Researcher: The site mixes aromatic and aliphatic side chains with acidic ones, many on loops, so a binder has to cover greasy surface without leaving buried charges unpaired. The target is the cyanophage baseplate Pam3 plug gp18 domain-containing protein: MQSKKRLDGERMEAIKFNDANDIVTKVVLDNVQYRIRLTWNAVGEFWTLHLWDNDKKPLCCNLKIVPNFPLLMNHHRPGIPSGELIVLTDLEKITRSSFSNGAASLIYVTEAEFYGETV

The starting binder is an antibody Fv: VH: QVQLQQSGPRLVRPSQTLSLTCAISGDSISNTDVAWSWIRQSPSRGLEWLGRTYYYRKWYNDYAVSVKSRITVNPDTSRNQFTLQLNSVTPEDTALYYCARDKMSEFFGLPTVFDYWGQGTLVTVSS VL: QSALTQPASVSGSPGQSITISCTGTSSDVGYGKFLNWYQQHPDKAPKVLLYETNKRASGVSSRFSGSKSGNTASLTISGLQAEDQADYHCSSQTIFTPPVFGGGTKLTVL

Modelled complex:
Amino acid sequence: MQSKKRLDGERMEAIKFNDANDIVTKVVLDNVQYRIRLTWNAVGEFWTLHLWDNDKKPLCCNLKIVPNFPLLMNHHRPGIPSGELIVLTDLEKITRSSFSNGAASLIYVTEAEFYGETV
Amino acid sequence: QVQLQQSGPRLVRPSQTLSLTCAISGDSISNTDVAWSWIRQSPSRGLEWLGRTYYYRKWYNDYAVSVKSRITVNPDTSRNQFTLQLNSVTPEDTALYYCARDKMSEFFGLPTVFDYWGQGTLVTVSS
Amino acid sequence: QSALTQPASVSGSPGQSITISCTGTSSDVGYGKFLNWYQQHPDKAPKVLLYETNKRASGVSSRFSGSKSGNTASLTISGLQAEDQADYHCSSQTIFTPPVFGGGTKLTVL
Repeated sequence: MQSKKRLDGERMEAIKFNDANDIVTKVVLDNVQYRIRLTWNAVGEFWTLHLWDNDKKPLCCNLKIVPNFPLLMNHHRPGIPSGELIVLTDLEKITRSSFSNGAASLIYVTEAEFYGETV
Repeated sequence: QVQLQQSGPRLVRPSQTLSLTCAISGDSISNTDVAWSWIRQSPSRGLEWLGRTYYYRKWYNDYAVSVKSRITVNPDTSRNQFTLQLNSVTPEDTALYYCARDKMSEFFGLPTVFDYWGQGTLVTVSS
Repeated sequence: QSALTQPASVSGSPGQSITISCTGTSSDVGYGKFLNWYQQHPDKAPKVLLYETNKRASGVSSRFSGSKSGNTASLTISGLQAEDQADYHCSSQTIFTPPVFGGGTKLTVL
């Protein structure tokens, strides 16, 4: 087992990023490098997530972050990770500071962890 | 209405494979809004979910860590049924086995609930 | 994550209200998490009473209600009747985790 933890009793690995209104960070999902851009919409008071490949080509854009919801569920196609990106929180609403103060965490859950093994 | 009818042997010797079948009426095994699970119950462990099979874009199997190395849950679309195979059983596998439908709730598929259960099969593992 | 803790037994007299608790961690029971309750009579399969913490399954009496506070979910049975004597199981079931059951609570109606 990798050091990454599963939902059912193992700690999940959180994606870390800087405390800013517009951030791009490199991530490895399913052993493939991607870039995630997080942008705070100060008017609407919500975060959006953009997924790019390592060459900065857009793969999936403008995903509004909603608590505890699998962001990629309706966007699976070739080039998109087969698992799910989820913001875990006990909060009803995610604020500008929720990631930096630890109240919310962005995680990746693999296909096997979220959906199960393919038959 | 939906009914789940279980069948299979009730006595299994240690090291052999426990096999059970759950026949579905009133729903389709390929229903994309549900999963099909096996759960067992014993005095020492209470209710324990073992695994499930379901169709969502692909067929998936999802198994409890405690049995993952020994379990297989297979759909049979032609007979509208699913099976449990649990290999290399020991007396600790003696339990009342249930199949159940694991329905996604109205809340966008996040929570789930076992809304229909089979009648139960008491399986004894002994020499 | 983890087992859900229920009292091993509770008792009450006909007409009383009783409450059965189900306590876990914030990852099992906290905000945004959902609990189910199942009733099981002797020699019968469990049947769903409540889902999504407080919603009654079809055909379930309004005497059964559910609530949650902090890391504890509660099943309340008002107007207790003899047929309510059964085992009661809580469960945490989400798309992120395998289903987890509490240890069960035996309700005795005196």

Modeller: Every structure and binding outcome here is computed, and none is measured. Residues are numbered sequentially along each chain, and "heavy" and "light" always refer to the binder. Each design is compared with the template, the best one so far.

Researcher: Is leucine in place of heavy Tyr54 a favourable edit for binding?

Modeller: Yes, it is predicted to be favourable, and this design becomes the template. In CDR-H2, the tyrosine rests against target Tyr115 and hydrogen-bonds to its backbone, whereas leucine only grazes that residue. The binder shifts, forming salt bridges from heavy Asp62 to target Lys5 and from light Lys68 to target Asp90, which also bonds to the light Gly32 backbone. The benefit may come from this repositioning, since leucine itself contacts so little.

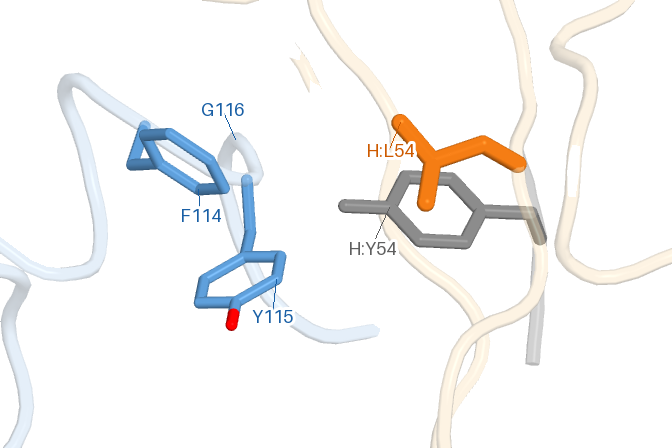
Leucine in place of heavy Tyr54 near target Phe114, Tyr115 and Gly116, with the old side chain gray, the new one orange and the target's residues blue. Only one of the repeated predictions is pictured each time, with dashes for its possible hydrogen bonds; the text follows the consensus of the predictions, so the two can differ.

Researcher: How is binding affected by arginine in place of heavy Phe107, isoleucine in place of heavy Phe108 and arginine in place of heavy Val113?

Modeller: Positively, in the prediction, so all three CDR-H3 edits enter the template. Heavy Phe108 only skims target Pro70, while isoleucine settles against target Asn68. Heavy position 107 stays at the fringe, and 113 has no lasting contact either way. As the pose moves, heavy Tyr56 gains a hydrogen bond to target Asn74, though the two new links to target Asp90 go. No single edit can take the credit.

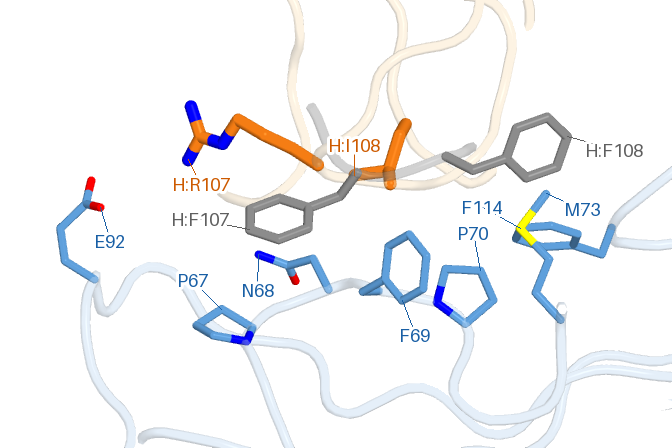
Isoleucine in place of heavy Phe108 and arginine in place of heavy Phe107, with target residues including Pro67, Asn68, Phe69 and Pro70.

Researcher: Does the design with lysine in place of heavy Ile108 hold the target more tightly?

Modeller: Seemingly not; its predicted grip loosens, and the template stands. Lysine gives up isoleucine's fit against target Asn68 and merely brushes target Phe69 and Pro70. A flexible, charged side chain probably suits these nonpolar rings poorly. Light Asp28 also ends up near the like charge of target Asp8.

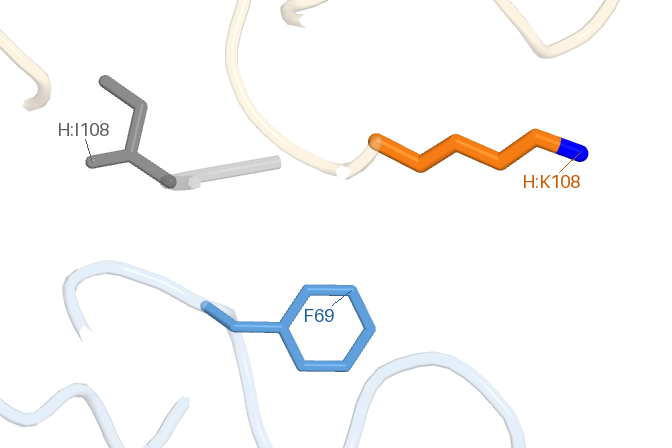
Lysine in place of heavy Ile108 near target Phe69, with the old binder laid onto the new pose.

Researcher: What happens to affinity with phenylalanine in place of heavy Ile108, asparagine in place of light Tyr31 and aspartate in place of light Pro98?

Modeller: Predicted affinity falls, so none is kept. In CDR-L1, light Tyr31 lies against target Thr89 and Asp90, with a backbone hydrogen bond to the latter; asparagine hardly reaches that aspartate. The phenylalanine still meets target Asn68, and light position 98 remains peripheral. Losing the tyrosine's broad ring is a plausible cause, but the other edits and a shifted pose leave that unsettled.

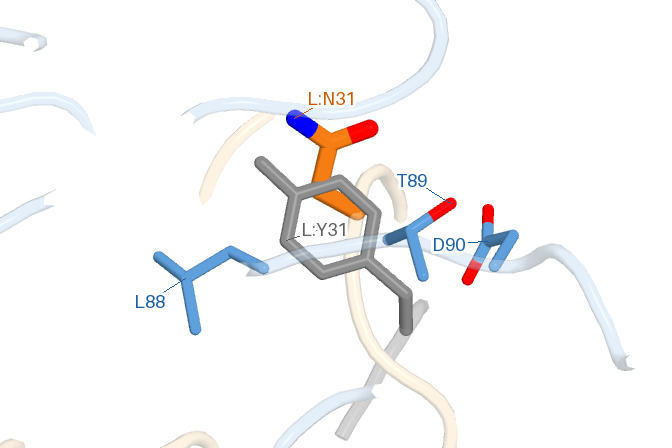
Asparagine in place of light Tyr31, beside target Leu88, Thr89 and Asp90.

Researcher: Consider phenylalanine in place of heavy Tyr60, valine in place of heavy Leu110 and alanine in place of light Pro98. Worth it?

Modeller: Probably not; binding is predicted to fall sharply, and the template stays. Phenylalanine preserves heavy Tyr60's packing with target Glu111, Tyr115, Gly116 and Thr118, but has no hydroxyl to bond to the glutamate. Valine still contacts target Phe114, and alanine loses only a faint touch on target Lys4. Covering a carboxylate while removing its partner could be costly, although this design does not isolate that effect.

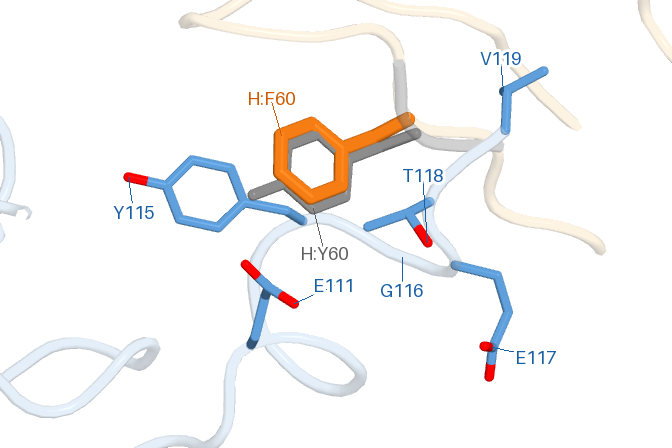
Phenylalanine in place of heavy Tyr60, with target Glu111 and the stretch from Tyr115 to Val119.

Researcher: Is it favourable to put histidine in place of heavy Ile108, aspartate in place of light Ile95 and tryptophan in place of light Thr97?

Modeller: No, the prediction is strongly unfavourable, and the edits are dropped. In CDR-L3, light Ile95 nestles among target Asn68, Ile86 and Phe114; aspartate retains only the phenylalanine, setting a charge against a nonpolar ring. Histidine loses the packing with target Asn68, and tryptophan trades target Ser3 for Arg6 and Met12 as the binder moves. Giving up both isoleucines may explain the loss, but each edit's share is unknown.

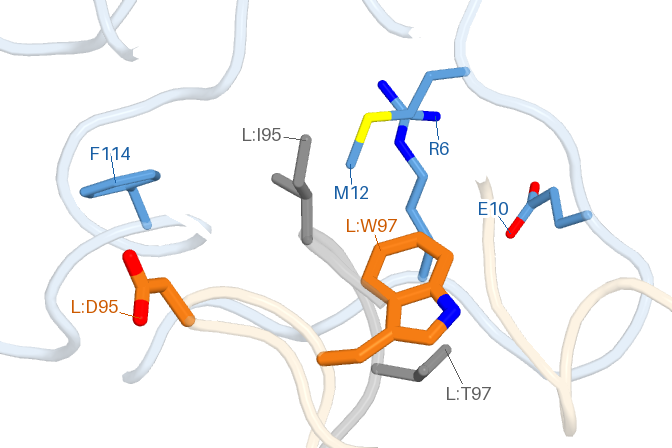
Aspartate in place of light Ile95 and tryptophan in place of light Thr97 near target Arg6, Glu10, Met12 and Phe114, with the old binder laid onto the new pose.

Researcher: How is binding affected by tyrosine in place of light Thr97 alone?

Modeller: Negatively, as modelled, so threonine stays. It sits against target Ser3, whereas tyrosine leans on target Arg6 and the pose shifts. Heavy Leu110 picks up target Asn68 and Ile86, but heavy Tyr56 loses its bond to target Asn74, and light Tyr31 and Ile95 lose some packing. A large ring here seems to unsettle contacts elsewhere.

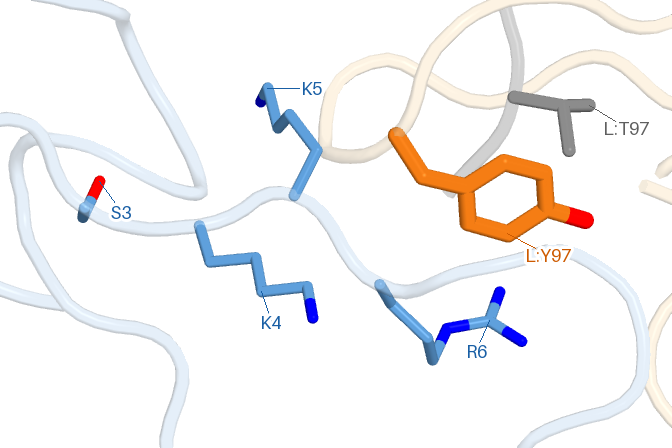
Tyrosine in place of light Thr97, alongside target Ser3, Lys4, Lys5 and Arg6.

Researcher: Does serine in place of heavy Arg107 give a tighter hold?

Modeller: Seemingly not; the computed grip weakens, and arginine remains. It glances off target Pro67, Asn68 and Phe69, while serine just reaches the proline. The light chain gains salt bridges to target Asp90 and Glu92 but loses some packing through its Tyr31 and Ile95. Arginine's own faint contacts do not explain its advantage.

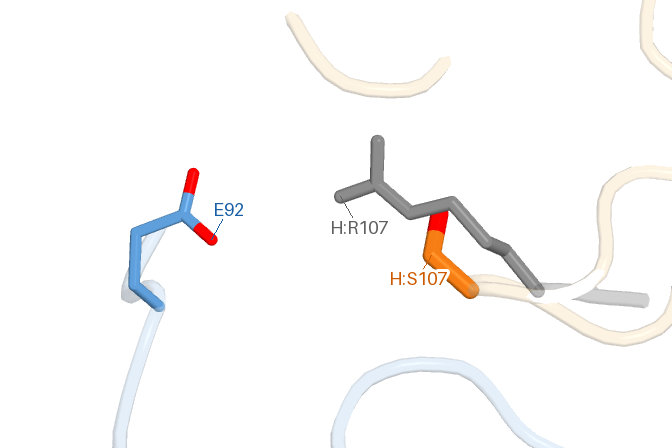
Serine in place of heavy Arg107, shown with target Glu92.

Researcher: What happens to affinity with aspartate in place of heavy Asn61, isoleucine in place of heavy Leu110 and tyrosine in place of light Thr97?

Modeller: Affinity is expected to fall steeply, leaving the template unchanged. Heavy position 61 keeps its backbone bond to target Glu117 and its contact with target Val119, and heavy 110 still meets target Phe114. Tyrosine leaves target Ser3 and grazes Lys5. Those changes hardly account for so large a drop. The tyrosine is unfavourable alone, and aspartate might add repulsion near the glutamate.

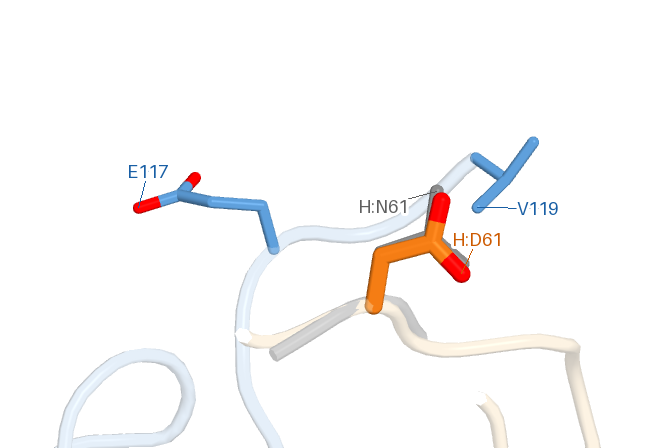
Aspartate in place of heavy Asn61, next to target Glu117 and Val119.

Researcher: What about arginine in place of heavy Asn61? Worth it?

Modeller: Not for binding; little change is expected, and asparagine stays. Both residues touch target Val119 and bond to target Glu117 through main-chain atoms, which need no particular side chain. Arginine adds no salt bridge. Some contacts elsewhere disappear, including heavy Tyr56's bond to target Asn74, without evident cost.

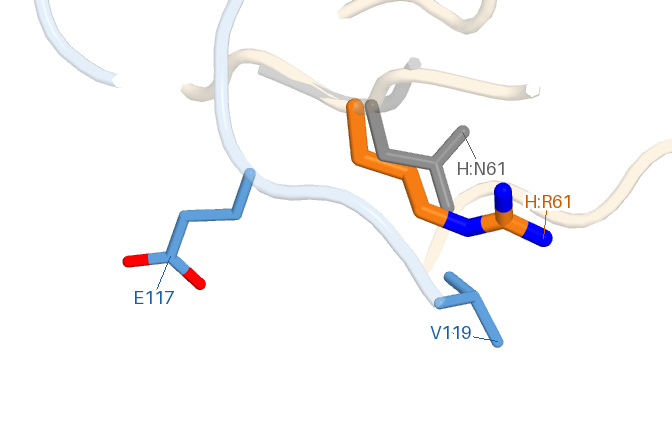
Arginine in place of heavy Asn61, next to target Glu117 and Val119.

Researcher: Is leucine in place of light Phe34 a favourable edit?

Modeller: Yes, predicted binding improves, and leucine joins the template. Neither side chain at this CDR-L1 position makes a persistent contact with the target, and heavy Ile108 actually eases away from target Asn68. The contacts do not explain the gain. A smaller residue might help the binder's loops settle, but that is conjecture.

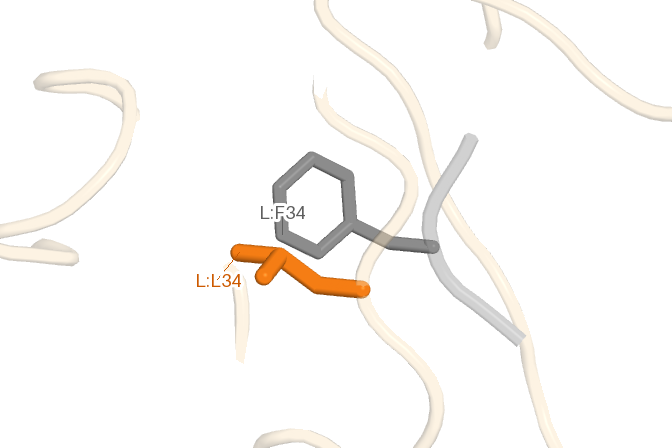
Leucine in place of light Phe34, with no target residue near enough to be drawn.

Researcher: How does binding respond to valine in place of heavy Ile108?

Modeller: Negatively, by prediction, so isoleucine is retained. Both lightly touch target Asn68, Phe69, Pro70 and Phe114, but with valine, light Ile95 loses its packing against target Phe114. Isoleucine's extra carbon may support the neighbouring fit.

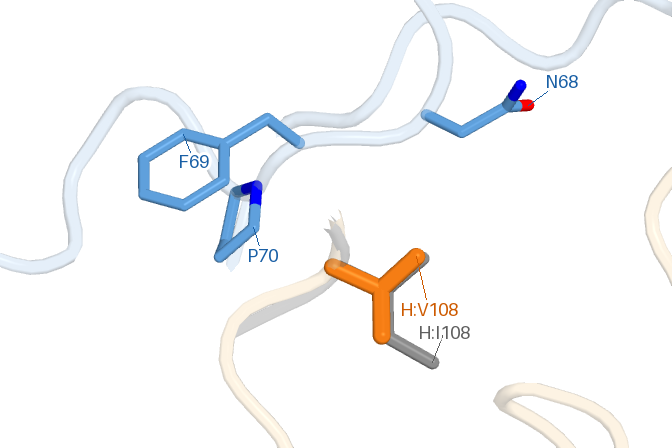
Valine in place of heavy Ile108, near target Asn68, Phe69 and Pro70.

Researcher: Does the design with glutamine in place of light Val100 hold on more tightly?

Modeller: Seemingly not; its modelled grip stays similar, and the template keeps valine. Neither residue engages the target steadily from this part of CDR-L3, which probably explains why polarity matters little here.

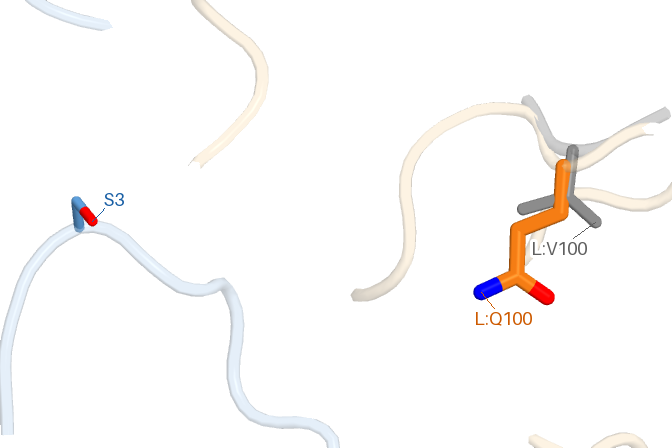
Glutamine in place of light Val100, shown with target Ser3.

Researcher: What happens to affinity with isoleucine in place of heavy Gly109?

Modeller: Computed affinity falls a long way, and glycine stays. It lies just within reach of target Phe69, Pro70, Met73 and Phe114. Isoleucine presses on target Phe114 and the binder shifts, with light Ile95 leaving target Asn68 while light Tyr31 gains hydrogen bonds. The loop may need glycine's small size or backbone freedom more than extra contact.

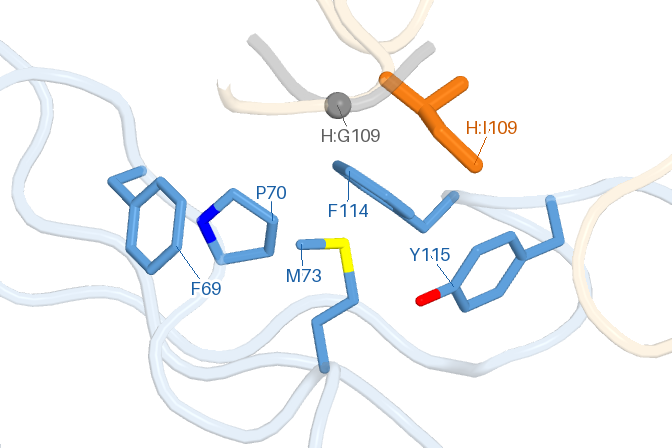
Isoleucine in place of heavy Gly109, among target Phe69, Pro70, Met73, Phe114 and Tyr115.

Researcher: Which design ranks best overall?

Modeller: The one carrying heavy Leu54, Arg107, Ile108 and Arg113 with light Leu34. It is predicted to bind far better than the start, with a confidently modelled interface: VH: QVQLQQSGPRLVRPSQTLSLTCAISGDSISNTDVAWSWIRQSPSRGLEWLGRTLYYRKWYNDYAVSVKSRITVNPDTSRNQFTLQLNSVTPEDTALYYCARDKMSERIGLPTRFDYWGQGTLVTVSS VL: QSALTQPASVSGSPGQSITISCTGTSSDVGYGKLLNWYQQHPDKAPKVLLYETNKRASGVSSRFSGSKSGNTASLTISGLQAEDQADYHCSSQTIFTPPVFGGGTKLTVL

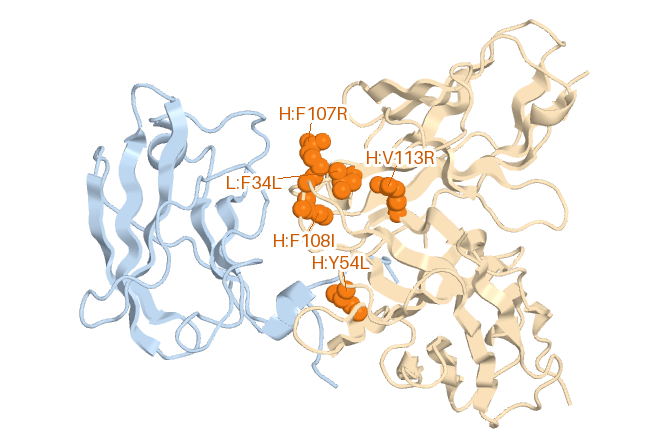
The whole final complex, with the target pale blue, the binder pale orange and side chains that differ from the start as orange spheres.

Researcher: What does this target want from a binder?

Modeller: The predictions favour a CDR-H2 that pairs with the target's tail, heavy Trp59 and Asn61 bonding backbone to backbone with target Val119 and Glu117. Target Glu111 takes a positive charge from heavy Lys58 and a hydrogen bond from heavy Tyr60, while heavy Tyr56 covers target Met73 and Tyr115. Nonpolar side chains carry much of the rest: heavy Leu110 and light Ile95 meet target Phe114, and light Phe96 meets target Met12, Leu88, Ile107 and Val109. Light Tyr31 lies along target Leu88 to Asp90.

Around that core, single edits favour leucine at heavy 54 and light 34, arginine over serine at heavy 107, and isoleucine over lysine or valine at heavy 108. They argue against bulk at heavy Gly109 and light Thr97. Less certainly, since those edits come in groups, the predictions favour keeping heavy Tyr60's hydroxyl and light Tyr31's ring, and avoiding acidic side chains at heavy 61 and light 95.